Designing a small binder for a methionine-rich protein surface

Methionine is an awkward partner for a binder. Its side chain is greasy but flexible, offering little fixed shape to match and few opportunities for hydrogen bonds. The nucleoid-associated protein FBFL15_1705 from Flavobacterium branchiophilum is rich in it, so the problem is to fit a pliable, oily surface in a definite way.

Target sequence: MDLMGMMGKLRDTQQKMEDTKKRLDQVLIDQKSSDGFLKVSVTANGSINSLTIAEALMEDKDQLEDYLILTINKALAEAKKVNQAEMDAVTKIDMPMMPGMEDLFK

Starting binder, a 66-residue minibinder: SREIERFLEERRRKGATPRMLRRMDRFIRRIVREYGVDLADLLEFLGLAFDIVMTPKRARRGEPSQ

Modelled complex:
């Protein structure tokens, strides 16, 4: 058993996770309302990048609020899926394992 | 030993369940016995592995972080 070598691989995995988290700040998820009057862009880390609101939506405050809630939540849900997939891929592929370790954290 | 107990208490504070702690205790003792690895090195490895596995769950729950 090469514990020193496994430790090096684990530190590499941690670094890859940190690098991936930083890269995901630059990955954009775009969503829009069905009519296209509201467009939302979020990062894969769940930060809102931009909003584009058609002038027609500015005439009805309650409608605008409903559009915002629906479209932003949809964008954030997709960002969460992308984030989870990217982070899981790093740990699944590069995580070193010892015999019997698979169930340790369940 | 005191090293194992301290390690497990630190993991308990970080959210390890009693089941996880029992499994880690048995695993640590088995690996040292069967492979003769240095205990301090094994605990360092397991601590880092625990942190890696547990970190995504904390971030996904939207908890405050610094």
């Amino acid at each position: 058993m090469d514990l020193m070598g496994m430790m090096g691989k684990l530190r590499d995995t941690q670094q890859k996770m940190e690098d991936t988290k930083k890269r995901l700040d630059q990955v954009l998820i775009d969503q829009k309302s069905s009519d296209g009057f509201l467009k939302v862009s979020v990062t894969a880390n769940g930060s809102i990048n931009s909003l584009t609101i058609a002038e027609a939506l500015m005439e009805d405050k309650d409608q605008l609020e409903d559009y915002l809630i629906l479209t932003i939540n949809k964008a954030l849900a997709e960002a969460k899926k992308v984030n989870q997939a990217e982070m899981d891929a790093v740990t699944k592929i590069d995580m070193p394992m010892m015999p019997g370790m698979e169930d340790l954290f369940k | 030993s005191r090293e194992i107990e301290r390690f497990l208490e630190e993991r308990r504070r970080k959210g390890a369940t009693p089941r996880m702690l029992r499994r880690m205790d048995r695993f640590i003792r088995r690996i040292v016995r069967e492979y003769g690895v240095d205990l301090a090195d094994l605990l360092e490895f397991l601590g880092l592995a625990f942190d890696i596995v547990m970190t995504p769950k904390r971030a996904r729950r939207g908890e405050p972080s610094q």

All structures here are computed, and the changes in binding are estimates that no experiment has checked. Each candidate makes one or more replacements in the incumbent, the best binder so far, and is compared with it.

1. What does M20K+L48Q+I52N do to the starting design? Prediction: it diminishes binding sharply. Binder M20, on helix 2, originally meets target F105 and K106. On helix 3, L48 covers target M7, L10 and R11, while I52 lies against L10, Q14, M17 and M95. The candidate has no reliable docked arrangement. Making these greasy positions polar probably sacrifices hydrophobic burial, though their individual costs are unknown.

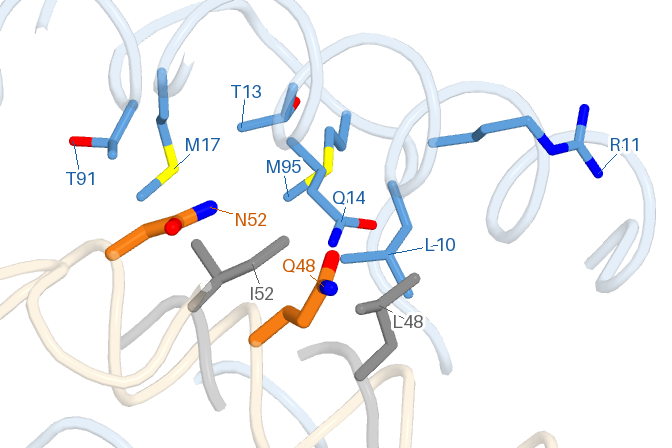
I52N and L48Q near target L10, Q14 and M17, with old side chains gray, new ones orange and target residues blue. Each close-up shows one of several predicted models, with close polar atoms joined by dashes; the text follows the consensus of the predictions, so the two can differ.

2. How does F27I+F45I+L48S fare? Prediction: binding is diminished. Binder F27, on helix 2, lies against target M98, G100, M101 and L104, and F45, on helix 3, spans a patch including L3, M7, L10 and M98. Shrinking both along with L48 plausibly leaves gaps, but the modeled pose is too uncertain to show where.

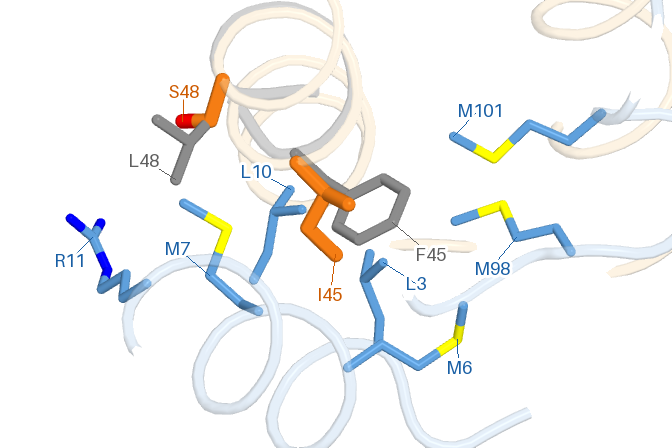
F45I and L48S laid onto the earlier design's pose, near target M7, L10 and M98.

3. What about P56L, in helix 3? Prediction: it boosts binding. The proline reaches only target M17, whereas leucine also reaches M87 and T91. Nearby, binder T55 picks up target M17, and binder K57 hydrogen-bonds to the backbone of target F105. Leucine probably helps by covering more nonpolar surface and suiting a helix better. This candidate becomes the incumbent.

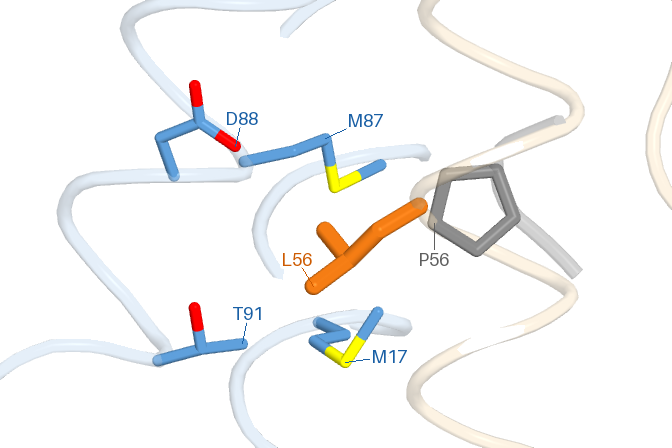
P56L beside target M17, M87 and T91.

4. Does L42Y change anything? Prediction: yes, it diminishes binding. Leucine and tyrosine at this helix 3 position both touch target M98, so the contacts leave the loss unexplained. Leucine stays.

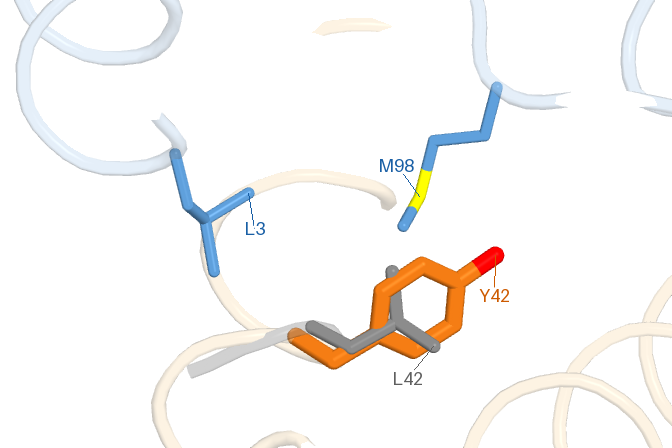
L42Y beside target L3 and M98.

5. What happens with D41F? Prediction: binding is essentially unchanged. The aspartate, on helix 3, only grazes target L3 and M7, while phenylalanine settles against both and M4. Other contacts shift, with binder L48 losing target M7, which may offset the gain. The incumbent stands.

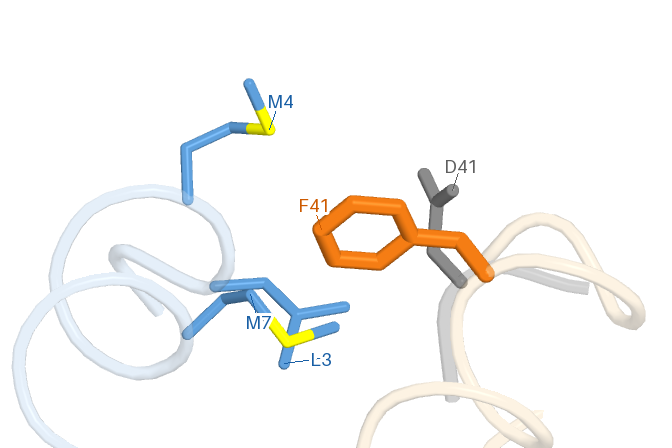
D41F beside target L3, M4 and M7.

6. Does L46I matter? Prediction: binding holds level. Both isomers sit on helix 3 at the fringe of target L104 and F105, where moving a branch point probably changes little. The replacement is dropped.

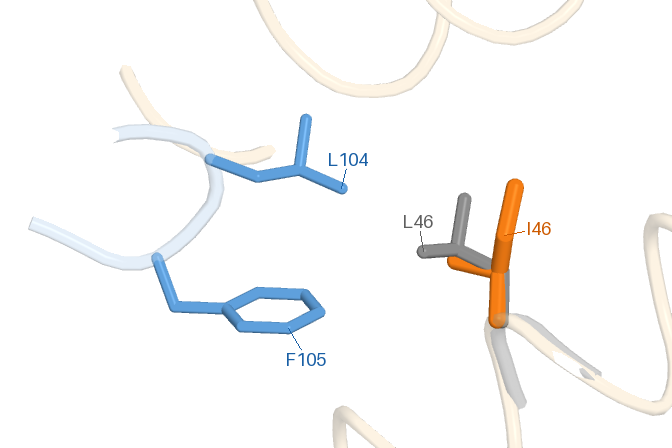
L46I near target L104 and F105.

7. What comes of R30M+Y35H, both in helix 2? Prediction: binding stays about the same. Methionine gives up the arginine's hydrogen bond to the backbone of target P99, while histidine keeps the tyrosine's contact with target M1. That bond appears dispensable here, but neither replacement is kept.

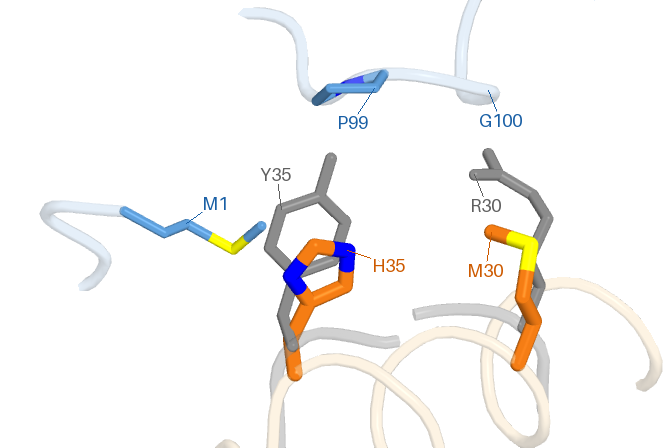
Y35H and R30M near target M1, P99 and G100.

8. And R2E+E10R+L43M? Prediction: there is no appreciable effect on binding. The charge reversals on helix 1 and the methionine on helix 3 make no lasting contact with the target, just like the residues they replace. The incumbent remains.

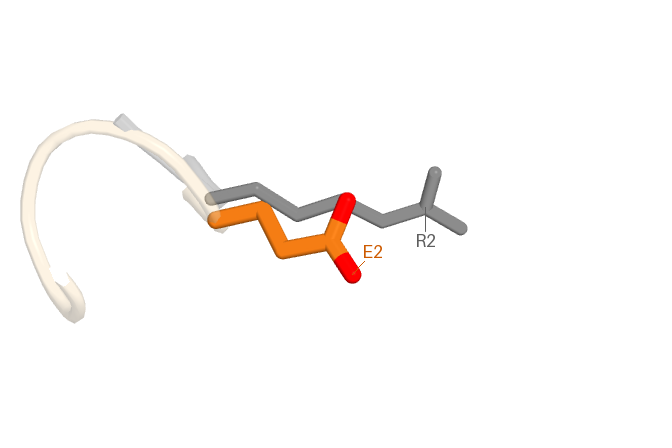
R2E, with no target residue close enough to draw.

9. How does helix 3 take L42W+L48F+A59K? Prediction: binding is greatly diminished. In the incumbent, binder L42 meets target M98, L48 meets M7 and L10, and A59 skims K80 and N83. The candidate cannot be placed with confidence. The larger rings may crowd the interface, and lysine may be repelled by target K80, but neither explanation is established.

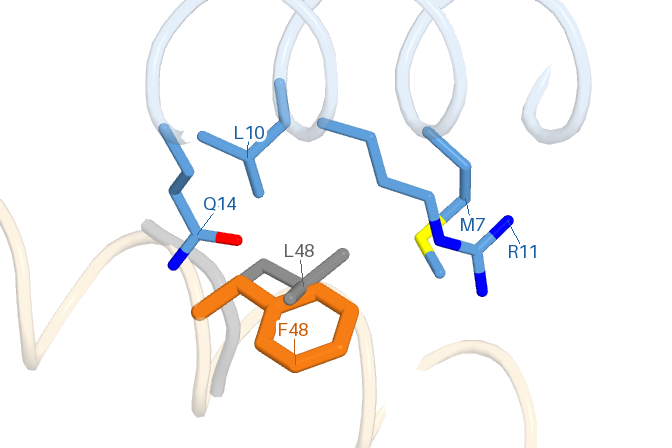
L48F near target M7, L10, R11 and Q14.

10. What is the effect of D41L+D51E+I52F? Prediction: the combination diminishes binding. Binder L41 gains a hold on target L3 and M4, while E51 remains as marginal to target Q14 as the aspartate. Binder F52 keeps the isoleucine's partners and adds target T91, but binder L56 loses target M87. The ring may disturb its neighbor, although it is never tested alone.

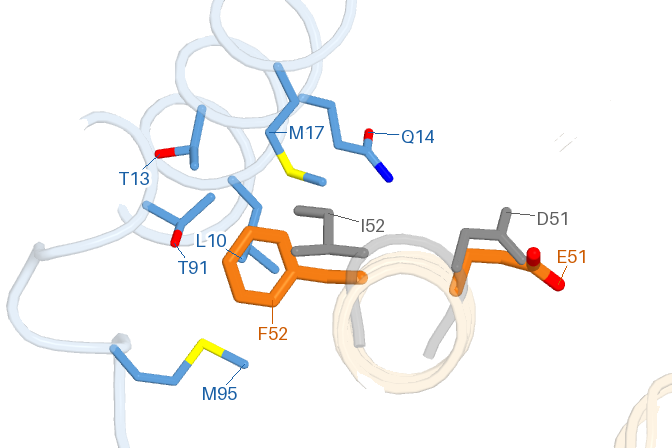
I52F and D51E near target L10, Q14, M17 and T91.

11. Where does F50T leave things? Prediction: binding is roughly where it was. Threonine still touches target F105 from helix 3, although binder M24 and A49 lose their contacts with that ring. An aromatic side chain seems optional at binder position 50, but the incumbent keeps it.

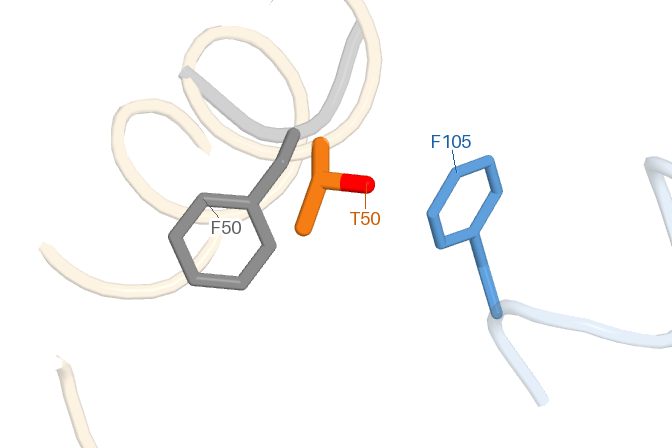
F50T beside target F105.

12. What follows from L48Y+F50L+R60E? Prediction: diminished binding. Binder Y48 retains target L10 but loses M7. Binder L50 adds target L104 to its contact with F105, while binder M24 loses both. Farther along helix 3, the salt bridge from R60 to target D88 gives way to neighboring negative charges. That repulsion and the altered packing may both contribute.

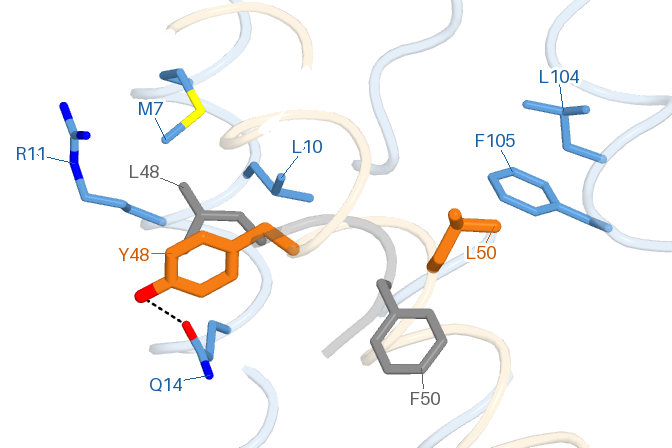
L48Y and F50L near target M7, L10, L104 and F105.

13. How does F45M+A59V compare? Prediction: the pair boosts binding. Binder M45 keeps the phenylalanine's contacts with target L3, M7, L10, M98 and M101, but releases M6 and P96. Where alanine skims target K80 and N83, valine rests against Q84 and M87. Binder V37 and L42 also gain target L3. A pliable methionine and a fuller valine may improve the fit, though the credit cannot be divided. Both enter the incumbent.

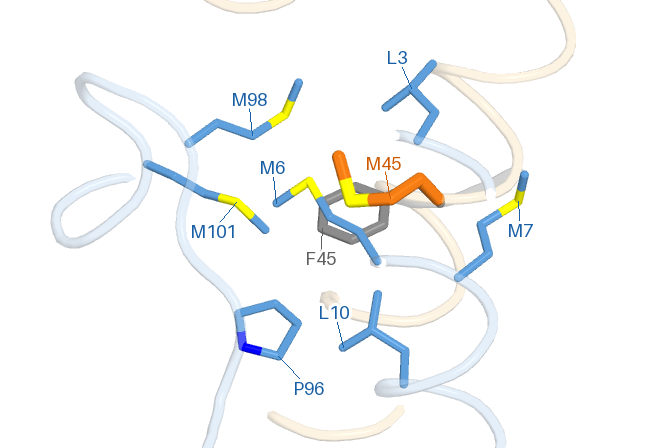
F45M among target L3, M7, L10, M98 and M101.

14. What does F27W bring? Prediction: little change in binding. Tryptophan preserves the phenylalanine's contacts with target M98, G100, M101 and L104, and its ring NH can donate the new hydrogen bond to the P99 backbone. Binder R23 loses target L104, perhaps a compensating cost. The incumbent is retained.

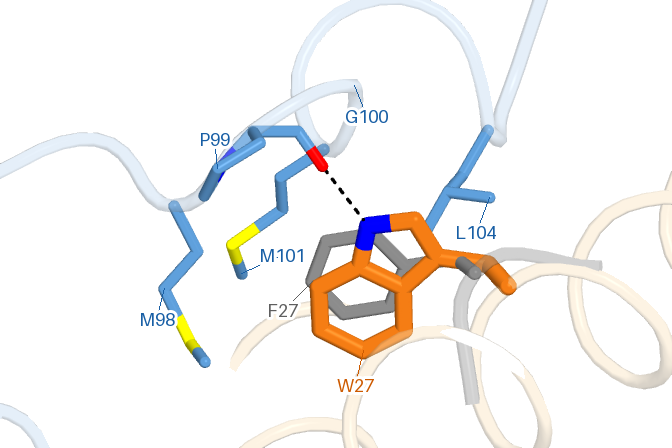
F27W beside target M98, P99, G100, M101 and L104.

15. Is E3Q+F27W any different? Prediction: binding again matches the incumbent's. Binder position 3, on helix 1, stays clear of the target as either residue, and tryptophan again bonds to target P99. The pair is set aside.

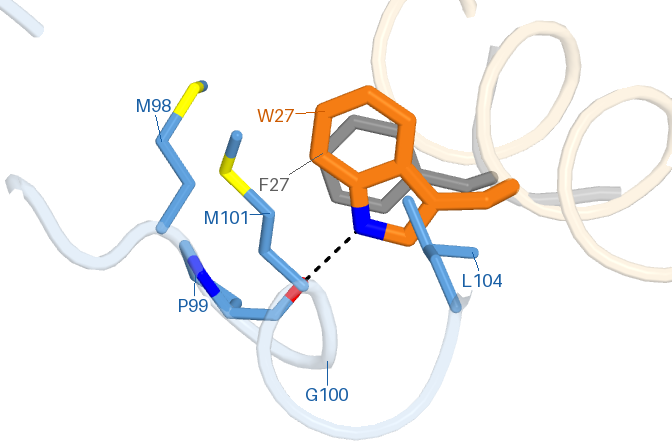
F27W near target M98, P99 and L104.

16. What about F7W? Prediction: binding is effectively unaltered. Neither ring engages the target from this helix 1 position, so the added bulk has no obvious partner there. Phenylalanine stays.

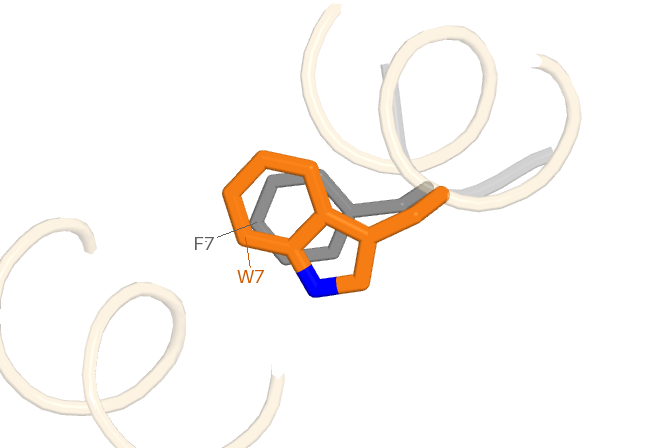
F7W, with no target residue within drawing range.

17. What results from G15D+F27W+A49F? Prediction: a boost to binding. Binder position 15 sits in a loop and stays out of contact, while W27 bonds to target P99 as before. On helix 3, alanine touches target L10 and F105, and phenylalanine extends that reach to M97 and M101. Since F27W alone is neutral, filling this hydrophobic space is a plausible explanation, but A49F is not isolated. All three are carried forward.

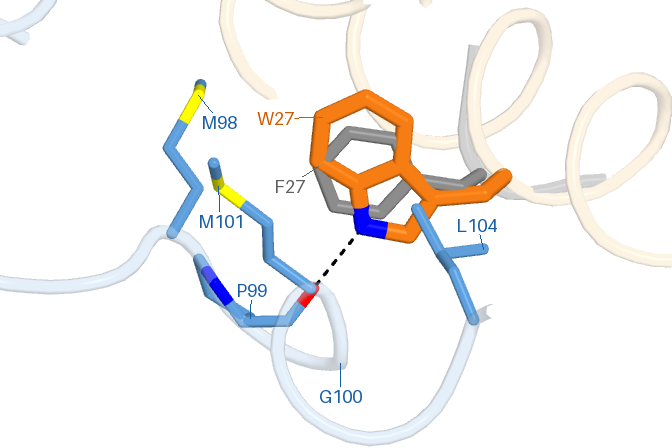
F27W alongside target P99, G100 and M101.

18. How does L42Y behave in this background? Prediction: it again diminishes binding. Leucine touches target L3 and M98, while tyrosine keeps L3 and trades M98 for M1. Binder W27 loses its bond to target P99, and binder V37 loses target L3. A loss in both backgrounds suggests that tyrosine fits poorly here, so leucine stays.

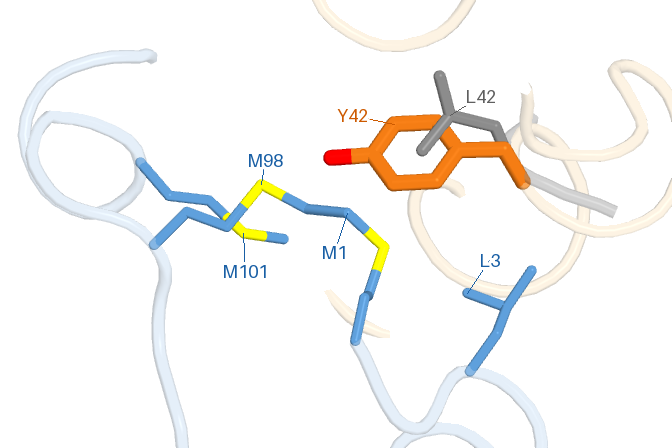
L42Y near target M1, L3, M98 and M101.

The best design overall is candidate 17, carrying G15D+F27W+F45M+A49F+P56L+A59V. It has a confidently modeled interface and is predicted to bind far better than the start.

Final binder: SREIERFLEERRRKDATPRMLRRMDRWIRRIVREYGVDLADLLEMLGLFFDIVMTLKRVRRGEPSQ

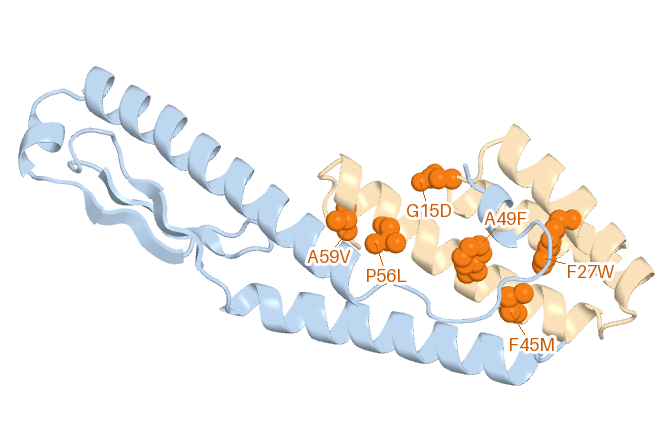
The final complex, with the target pale blue, the binder pale orange and side chains that differ from the start as orange spheres.

For this target, the predictions favor a long nonpolar stripe on binder helix 3. Binder L42, M45, L48 and I52 supply medium-sized hydrophobic side chains to the target surface running through L3, M7, L10 and M17. Binder F49 bridges target L10 to M97, M101 and F105, while L56 and V59 extend coverage to M87. The clearest single gain comes from leucine in place of proline at binder position 56.

On helix 2, phenylalanine or tryptophan suits binder position 27, against target M98 through L104, and binder M20 and M24 cover target F105. Complementary charges flank the stripe, with binder E44 pairing with target R11 and binder R60 with target D88.

The predictions discourage tyrosine at binder position 42. More tentatively, because the evidence comes from combined replacements, they disfavor polar or aromatic residues at binder positions 48 and 52 and a negative charge at 60. The helix 1 replacements tried have little predicted effect, and extra contacts, as with D41F or F27W, do not by themselves promise a boost.